# Reviewing a minibinder against an addiction module protein from Gammaproteobacteria

The target is an addiction module protein from Gammaproteobacteria, a chain of 66 residues that may be one domain of a longer protein.

Target sequence: MKTLENYPIVELKLIYHLLSAQVPLHPELIESELLRDIQSCLLHQAMIEGIEVSTHEAWTEWLIRK

The site is mostly helical. Its nonpolar surface includes Val23, Pro24, Pro27, Ile30, Leu35, Leu43, Met47 and Trp59, with polar or charged neighbors such as Glu31, Arg36, Gln39 and Ser40. A loop running from Glu52 to Thr55 adds exposed backbone and the small side chain of Ser54.

The starting design is a helical minibinder of 84 residues, and it is the first baseline.

Starting binder sequence: SGEEEEAIRKAREFARRKFRDSAPAAKVVVDAIMNGTFKYDELSDDEKEAFNLFKLVRFYFISKYGLSPDVVLEIFAEVVEELN

The binder's third helix supplies most of the contacts. Its Leu56 and Tyr60 cover the target's nonpolar helical surface, while Phe51 and Lys55 reach toward Leu43 and the loop. Phe38, Tyr40 and Asp41 contribute from a binder loop, and Phe14 and Lys18 from the first helix. Each design below is compared with the baseline current at that point.

Every structure and every binding outcome here is computed, not measured, and any of them may be wrong.

## 1. Leu56Val

This change shortens a nonpolar side chain in the binder's third helix. If I had to sum up Leu56Val in a word, it'd be worse, as far as predicted binding goes. In the baseline, Leu56 touches the target's Tyr16, Ile30, Leu35 and Gln39. Val56 keeps only Ile30, and binder Asp41 also loses its contact with target Met47. The narrower contact accompanies the loss, but the model doesn't show that it causes it. The baseline stays as it is.

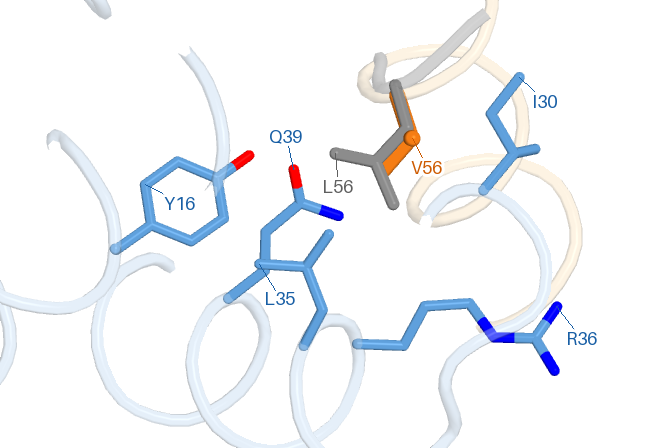
Leu56Val in close-up, with the old side chain in gray, the new one in orange and target residues Tyr16, Ile30, Leu35, Arg36 and Gln39 in blue. Each close-up shows one of several predicted models, with close polar atoms joined by dashes; the text goes by what most predictions agree on, which may be fewer bonds.

## 2. Lys48Leu

Here a charged side chain in the third helix becomes a nonpolar one. The predicted effect of Lys48Leu on binding is positive. Neither Lys48 nor Leu48 has a steady contact with the target, so the direct contacts don't explain the gain. The one recorded difference at the interface is elsewhere: binder Tyr40 now also packs against target Val53. That may help, but it can't be separated from any effect of the change within the binder itself. Leu48 is carried forward into the baseline.

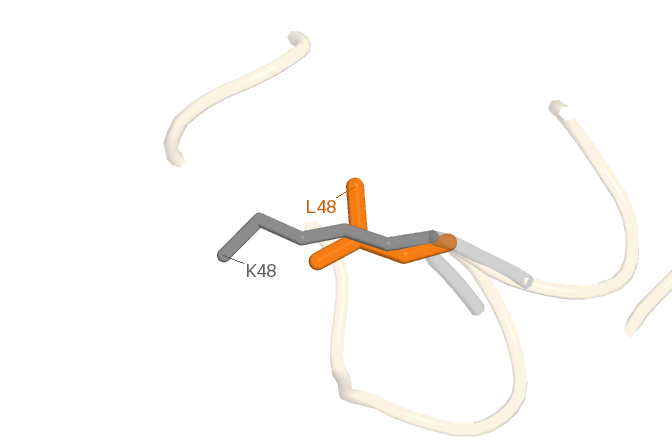
Lys48Leu in close-up, with no target residue near enough to be drawn.

## 3. Phe38Leu

Phe38 sits in a binder loop, and this change replaces its ring with a smaller nonpolar side chain. Once Phe38Leu is made, the predicted interaction with the target is severely undermined. The baseline's Phe38 packs against target Ser54. With Leu38, the model no longer settles on a reliable placement of the binder, so there are no new contacts worth interpreting. Leucine is still nonpolar, which suggests that greasiness alone isn't enough here. The baseline keeps Phe38.

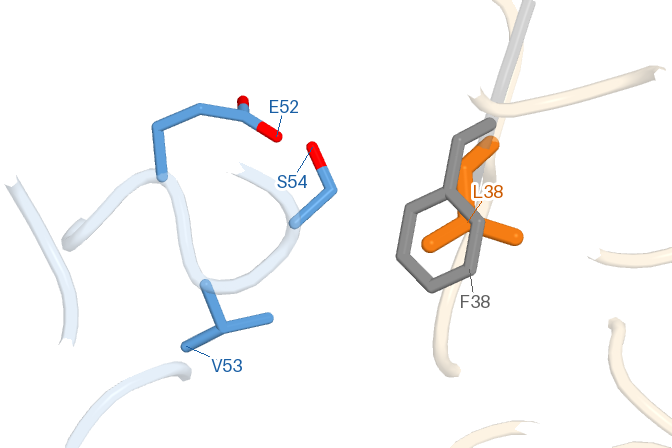
Phe38Leu in close-up, with target residues Glu52, Val53 and Ser54.

## 4. Val57Asp

This change puts a negative charge in place of a small nonpolar side chain in the third helix. Against the baseline, Val57Asp likely loses on binding, and by a wide predicted margin. Val57 packs against target Ile30, a purely nonpolar partner. The Asp57 design gives no trustworthy bound arrangement, so its replacement contacts can't be read. A likely reason is that a charged side chain is poorly suited to a place beside isoleucine. Val57 remains in the baseline.

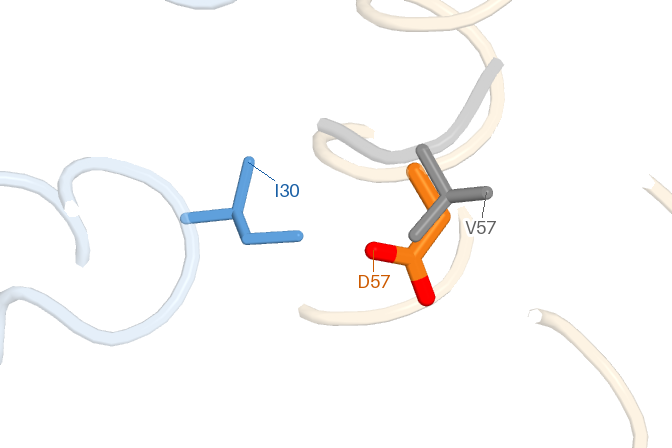
Val57Asp in close-up, with target residue Ile30.

## 5. Ile33Ser

Ile33, in the binder's second helix, gives way to a smaller, polar residue. The predicted effect of Ile33Ser on binding goes down as strongly unfavorable. Ile33 packs against target Ser54, whereas Ser33 only grazes it. Binder Ser63 gains a contact with target Pro24, but binder Leu56 loses Tyr16. The lost nonpolar bulk at position 33 probably matters, and the new contact at Pro24 doesn't make up for it in the prediction. The baseline is unchanged.

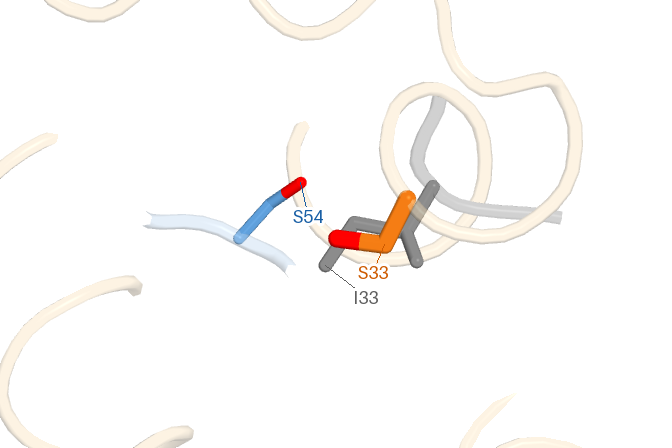
Ile33Ser in close-up, with target residue Ser54.

## 6. Tyr60His

This change swaps one ring for a smaller, more polar one near the end of the third helix. If I had to sum up Tyr60His in a word, it'd be worse, and the predicted drop is large. Tyr60 lies against the target's Val23, Pro24, Pro27 and Ile30. His60 retains Val23 and Ile30 but gives up both prolines. The larger tyrosine seems better able to cover this whole nonpolar patch. Tyr60 stays.

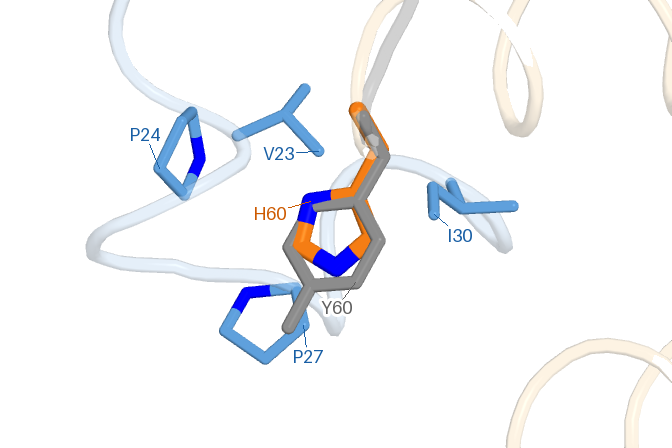
Tyr60His in close-up, with target residues Val23, Pro24, Pro27 and Ile30.

## 7. Phe38Trp

Back at loop position 38, this change goes the other way in size, from phenylalanine to the bulkier tryptophan. The predicted effect of Phe38Trp on binding is strongly negative. The baseline contact is again Phe38 against target Ser54, and with Trp38 the binder has no dependable modelled position on the target. Since the smaller leucine fared just as badly, the position appears sensitive to size in both directions. Phe38 is retained.

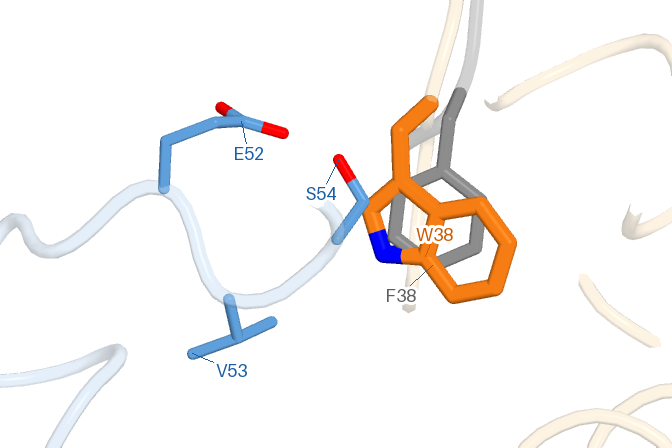
Phe38Trp in close-up, with target residues Glu52, Val53 and Ser54.

## 8. Phe38Ser

The same loop position now receives a small polar side chain. Once Phe38Ser is made, the predicted interaction with the target is badly undermined. Ser38 has no steady target contact, and the surroundings rearrange. Binder Tyr40 turns to target Ser54, with both packing and a hydrogen bond, but leaves Leu43 and Met47. Binder Glu49 forms a salt bridge with target Arg36, while binder Lys55 loses Gln39. These new polar contacts don't rescue the design, which fits the idea that Phe38's bulk helps hold the baseline arrangement. The baseline carries on unaltered.

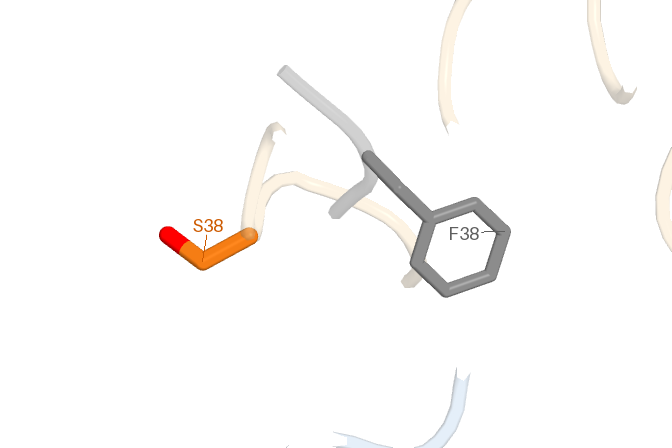
Phe38Ser in close-up, with the old binder laid onto the new pose and no target residue near enough to be drawn.

## 9. Phe59His

In the third helix, a nonpolar ring becomes one that can also form hydrogen bonds. Against the baseline, Phe59His likely wins on binding. Phe59 only packs against target Ser20. His59 keeps that packing, adds a hydrogen bond to the backbone of Ser20 and also reaches Val23. Elsewhere, binder Leu53 gains Arg36 and binder Ser63 gains Pro24. The likely advantage is that histidine offers polarity where target backbone is available, while still packing. The baseline now carries His59 along with Leu48.

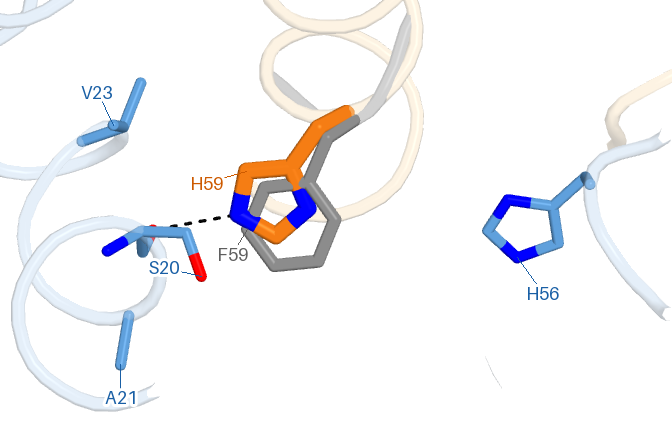
Phe59His in close-up, with target residues Ser20, Ala21, Val23 and His56.

## 10. Tyr60Met

This change tries a flexible, nonpolar side chain in place of Tyr60. The predicted effect of Tyr60Met on binding is entered as unfavorable. Met60 holds on to target Val23 and Ile30 but loses Pro24 and Pro27, the same two partners that His60 lost. Binder Val57 gains Ile30, yet contacts disappear between binder Leu53 and Arg36, His59 and Val23, and Ser63 and Pro24. Losing the tyrosine ring's cover over the prolines is a plausible cause. The baseline keeps Tyr60.

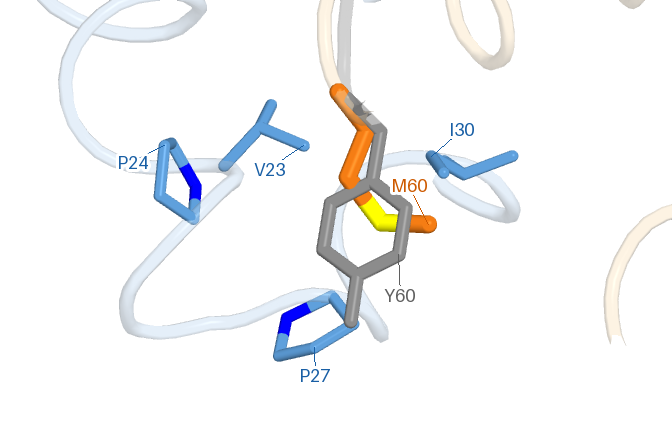
Tyr60Met in close-up, with target residues Val23, Pro24, Pro27 and Ile30.

## 11. Lys55Arg

Position 55, in the third helix, keeps its positive charge but gains a bulkier end group. If I had to sum up Lys55Arg in a word, it'd be worse, with a large predicted penalty. Lys55 packs against the target's Gln39, Leu43 and Trp59 and makes a hydrogen bond to the backbone of Val53. Arg55 shows exactly the same contacts. Nothing in them explains the size of the fall, so the result is best taken as a warning without a mechanism. Lys55 stays for now.

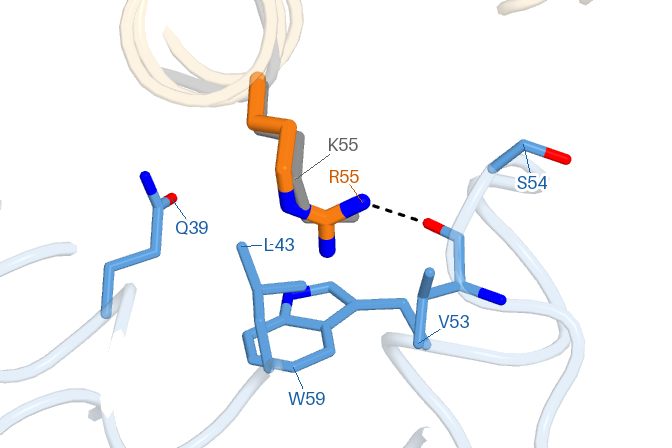
Lys55Arg in close-up, with target residues Gln39, Leu43, Val53, Ser54 and Trp59.

## 12. Lys55Val

The same position now loses its charge and much of its length. The predicted effect of Lys55Val on binding is positive. Val55 keeps target Gln39 and Trp59 but gives up Leu43 and the hydrogen bond to Val53's backbone. Meanwhile, binder Tyr40 adds His44, and binder Asn52 trades a hydrogen bond with Ser40 for one to the backbone of Arg36. A compact nonpolar side chain may suit the surface beside Trp59 better than a charged one. Val55 joins Leu48 and His59 in the baseline.

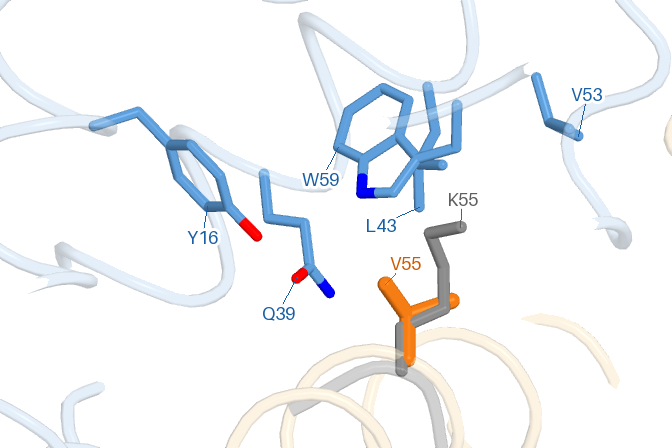
Lys55Val in close-up, with target residues Tyr16, Gln39, Leu43, Val53 and Trp59.

## 13. Leu56Ala

This change trims Leu56 further than valine did, now in the updated baseline. Once Leu56Ala is made, the predicted interaction with the target is preserved, at about the baseline's level. Leu56 packs against target Ile30, Leu35 and Gln39, while Ala56 makes only slight contact with Arg36 and Gln39. Binder Val55 gains Leu43, and binder Asn52 gains packing on Ser40 but loses its hydrogen bond to Arg36's backbone. The neighbors may compensate. Because valine did worse in an earlier baseline, side-chain size alone doesn't explain this position. Leu56 is kept.

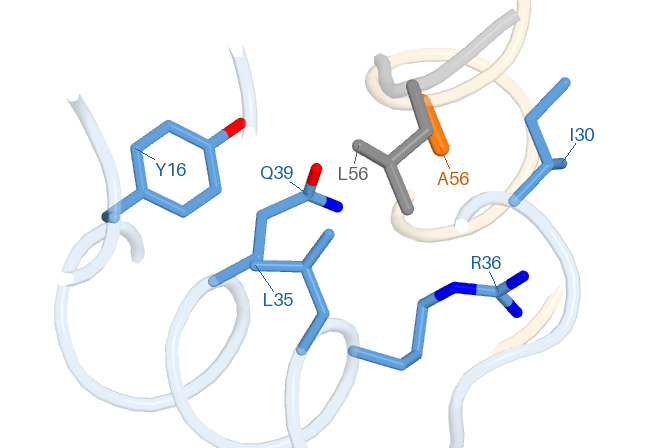
Leu56Ala in close-up, with target residues Tyr16, Ile30, Leu35, Arg36 and Gln39.

## 14. Asn52His

A polar side chain in the third helix is replaced by a larger one with a ring. Against the baseline, Asn52His likely ties on binding. Asn52's side chain makes hydrogen bonds to target Gln39 and to the backbone of Arg36, and both go. His52 instead packs against Ser40 and Leu43, while the hydrogen bond from the binder's own backbone to Gln39 persists. Binder Leu56 gains Tyr16 and Arg36, and binder Tyr40 loses His44. Packing seems to offset the lost polar contacts. The baseline keeps Asn52.

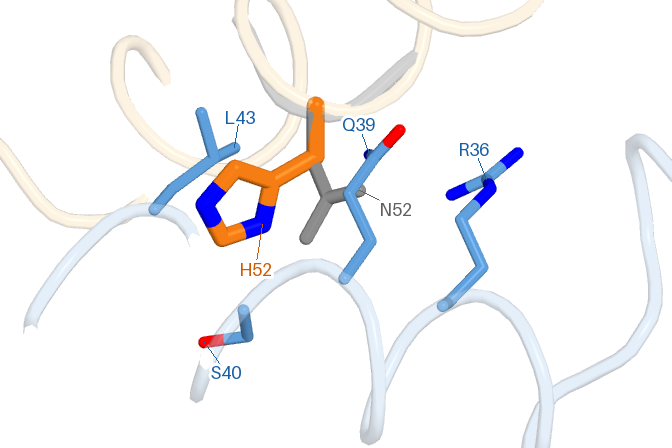
Asn52His in close-up, with target residues Arg36, Gln39, Ser40 and Leu43.

## 15. Phe14Met

In the binder's first helix, a ring gives way to a flexible nonpolar chain. The predicted effect of Phe14Met on binding is listed as null, or close to it. Phe14 packs against target Ile30, and Met14 makes only marginal contact there. Binder Leu56 picks up Arg36. The weaker contact at Ile30 has little visible cost, so Phe14 may contribute modestly in this setting. The baseline is not altered.

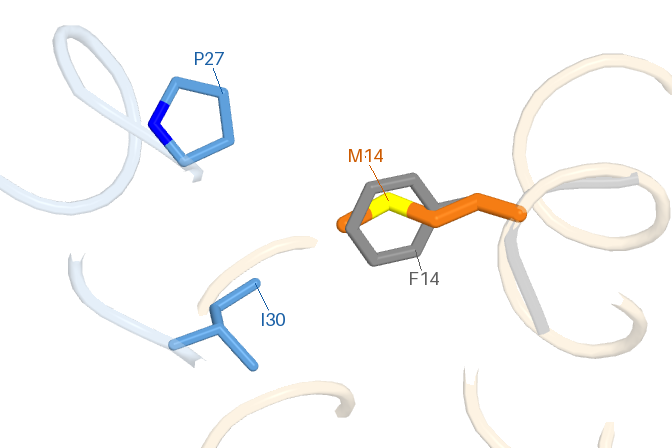
Phe14Met in close-up, with target residues Pro27 and Ile30.

## 16. Tyr40Trp

This change enlarges the aromatic side chain at loop position 40. If I had to sum up Tyr40Trp in a word, it'd be neutral in predicted binding. Trp40 packs against the same target residues as Tyr40: Leu43, His44, Met47 and Val53. Around it, binder Asn52 gains packing and a backbone-directed hydrogen bond at Ser40, and binder Val55 gains Leu43. Binder Asp41 loses Met47, and binder Leu56 loses Gln39. Either aromatic residue appears able to cover this patch. Tyr40 remains.

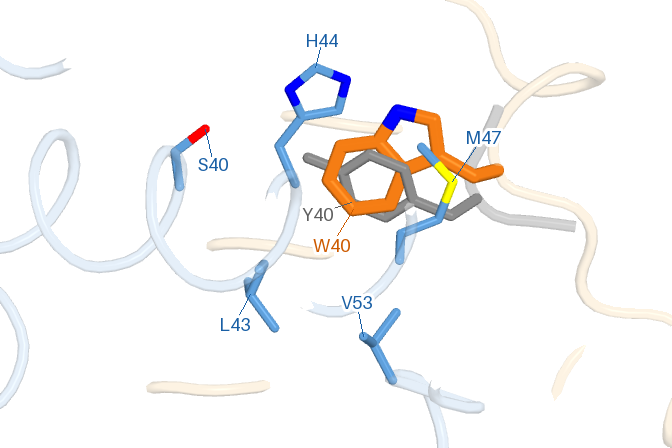
Tyr40Trp in close-up, with target residues Ser40, Leu43, His44, Met47 and Val53.

## 17. Pro69Met

Pro69, in the fourth helix, is exchanged for a longer, flexible side chain. The predicted effect of Pro69Met on binding is neutral. Both residues pack against target His56. Binder Phe14 gains Pro27, while binder Asp41 loses Met47. With the local contact maintained, the even result is unsurprising, and His56 seems to accept either nonpolar partner. The baseline holds.

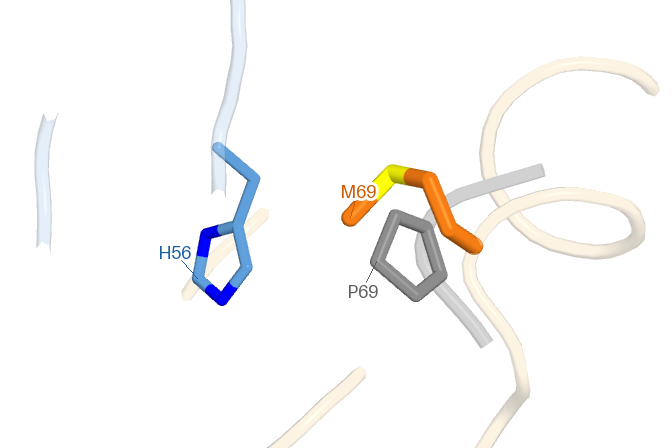
Pro69Met in close-up, with target residue His56.

## 18. Phe38Ala

Loop position 38 is cut back to a single methyl group. Once Phe38Ala is made, the predicted interaction with the target is undermined, plainly though not drastically. Phe38 packs against target Ser54. Ala38 has only faint contact with Ser54 and Glu52. The missing bulk is the likeliest reason, in line with the other smaller residues tried here. Phe38 stays in the baseline.

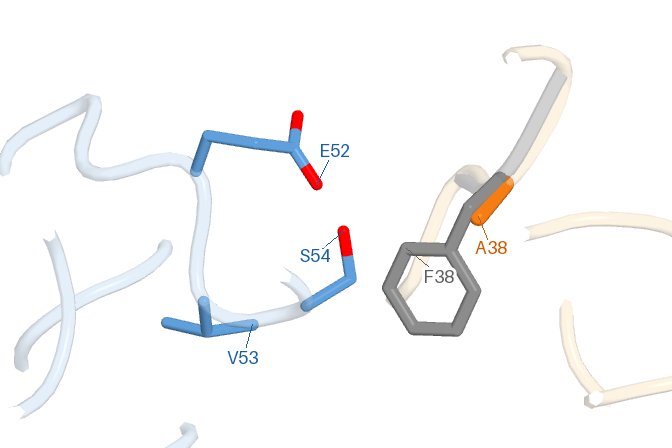
Phe38Ala in close-up, with target residues Glu52, Val53 and Ser54.

## 19. Phe14Lys

The first-helix ring is now replaced by a long, positively charged side chain. Against the baseline, Phe14Lys likely ties on binding. Lys14 has no steady target contact, so Phe14's packing on target Ile30 is gone. Elsewhere, binder Leu56 gains Arg36, and binder Lys64 gains a hydrogen bond to the backbone of Pro24. Those additions may balance the loss, and position 14 again looks tolerant. Phe14 is kept.

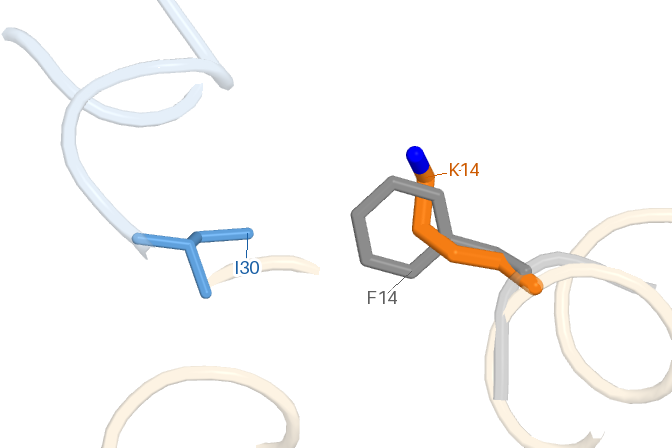
Phe14Lys in close-up, with target residue Ile30.

## The final design

The best design is the baseline carrying Lys48Leu, Phe59His and Lys55Val. Its predicted binding is far better than the starting design's, and its modelled interface is confident.

Final binder sequence: SGEEEEAIRKAREFARRKFRDSAPAAKVVVDAIMNGTFKYDELSDDELEAFNLFVLVRHYFISKYGLSPDVVLEIFAEVVEELN

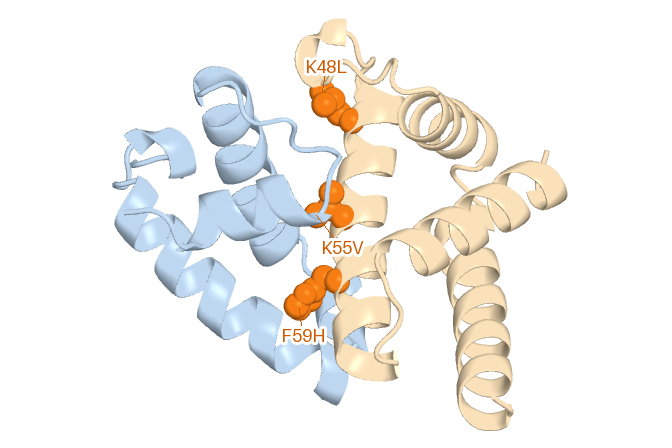
The whole final complex, with the target in pale blue, the binder in pale orange and the side chains that differ from the start as orange spheres.

## What this target wants from a binder

The predictions favor a third helix that lays nonpolar side chains along the target's helical surface and uses polar ones where backbone is exposed. Position 60 wants tyrosine: both histidine and methionine lose target Pro24 and Pro27, and both are predicted to bind less well. Position 57 favors a small nonpolar residue beside Ile30, and aspartate is best avoided. At position 59, histidine is preferred over phenylalanine, probably for its added hydrogen bond to Ser20's backbone.

Position 55 favors valine near Gln39 and Trp59. Arginine is a poor choice there, for reasons the contacts don't reveal. Leucine is favored over lysine at position 48, but without a direct contact to explain it.

Near the target's loop, position 38 calls for phenylalanine. Leucine, tryptophan, serine and alanine all do worse, so both shrinking and enlarging it carry risk. Position 33 favors isoleucine over serine against Ser54.

Other positions leave more room. Tyrosine or tryptophan serves at position 40, asparagine or histidine at 52, and proline or methionine at 69. Position 14 accepts phenylalanine, methionine or lysine with little predicted change. Position 56 is less clear: alanine matches leucine in the later baseline, while valine falls behind in the first, so the surrounding sequence may matter. Binder Phe51, Lys18 and Arg58 also make contacts in the final model, but they were never varied, and their importance remains open.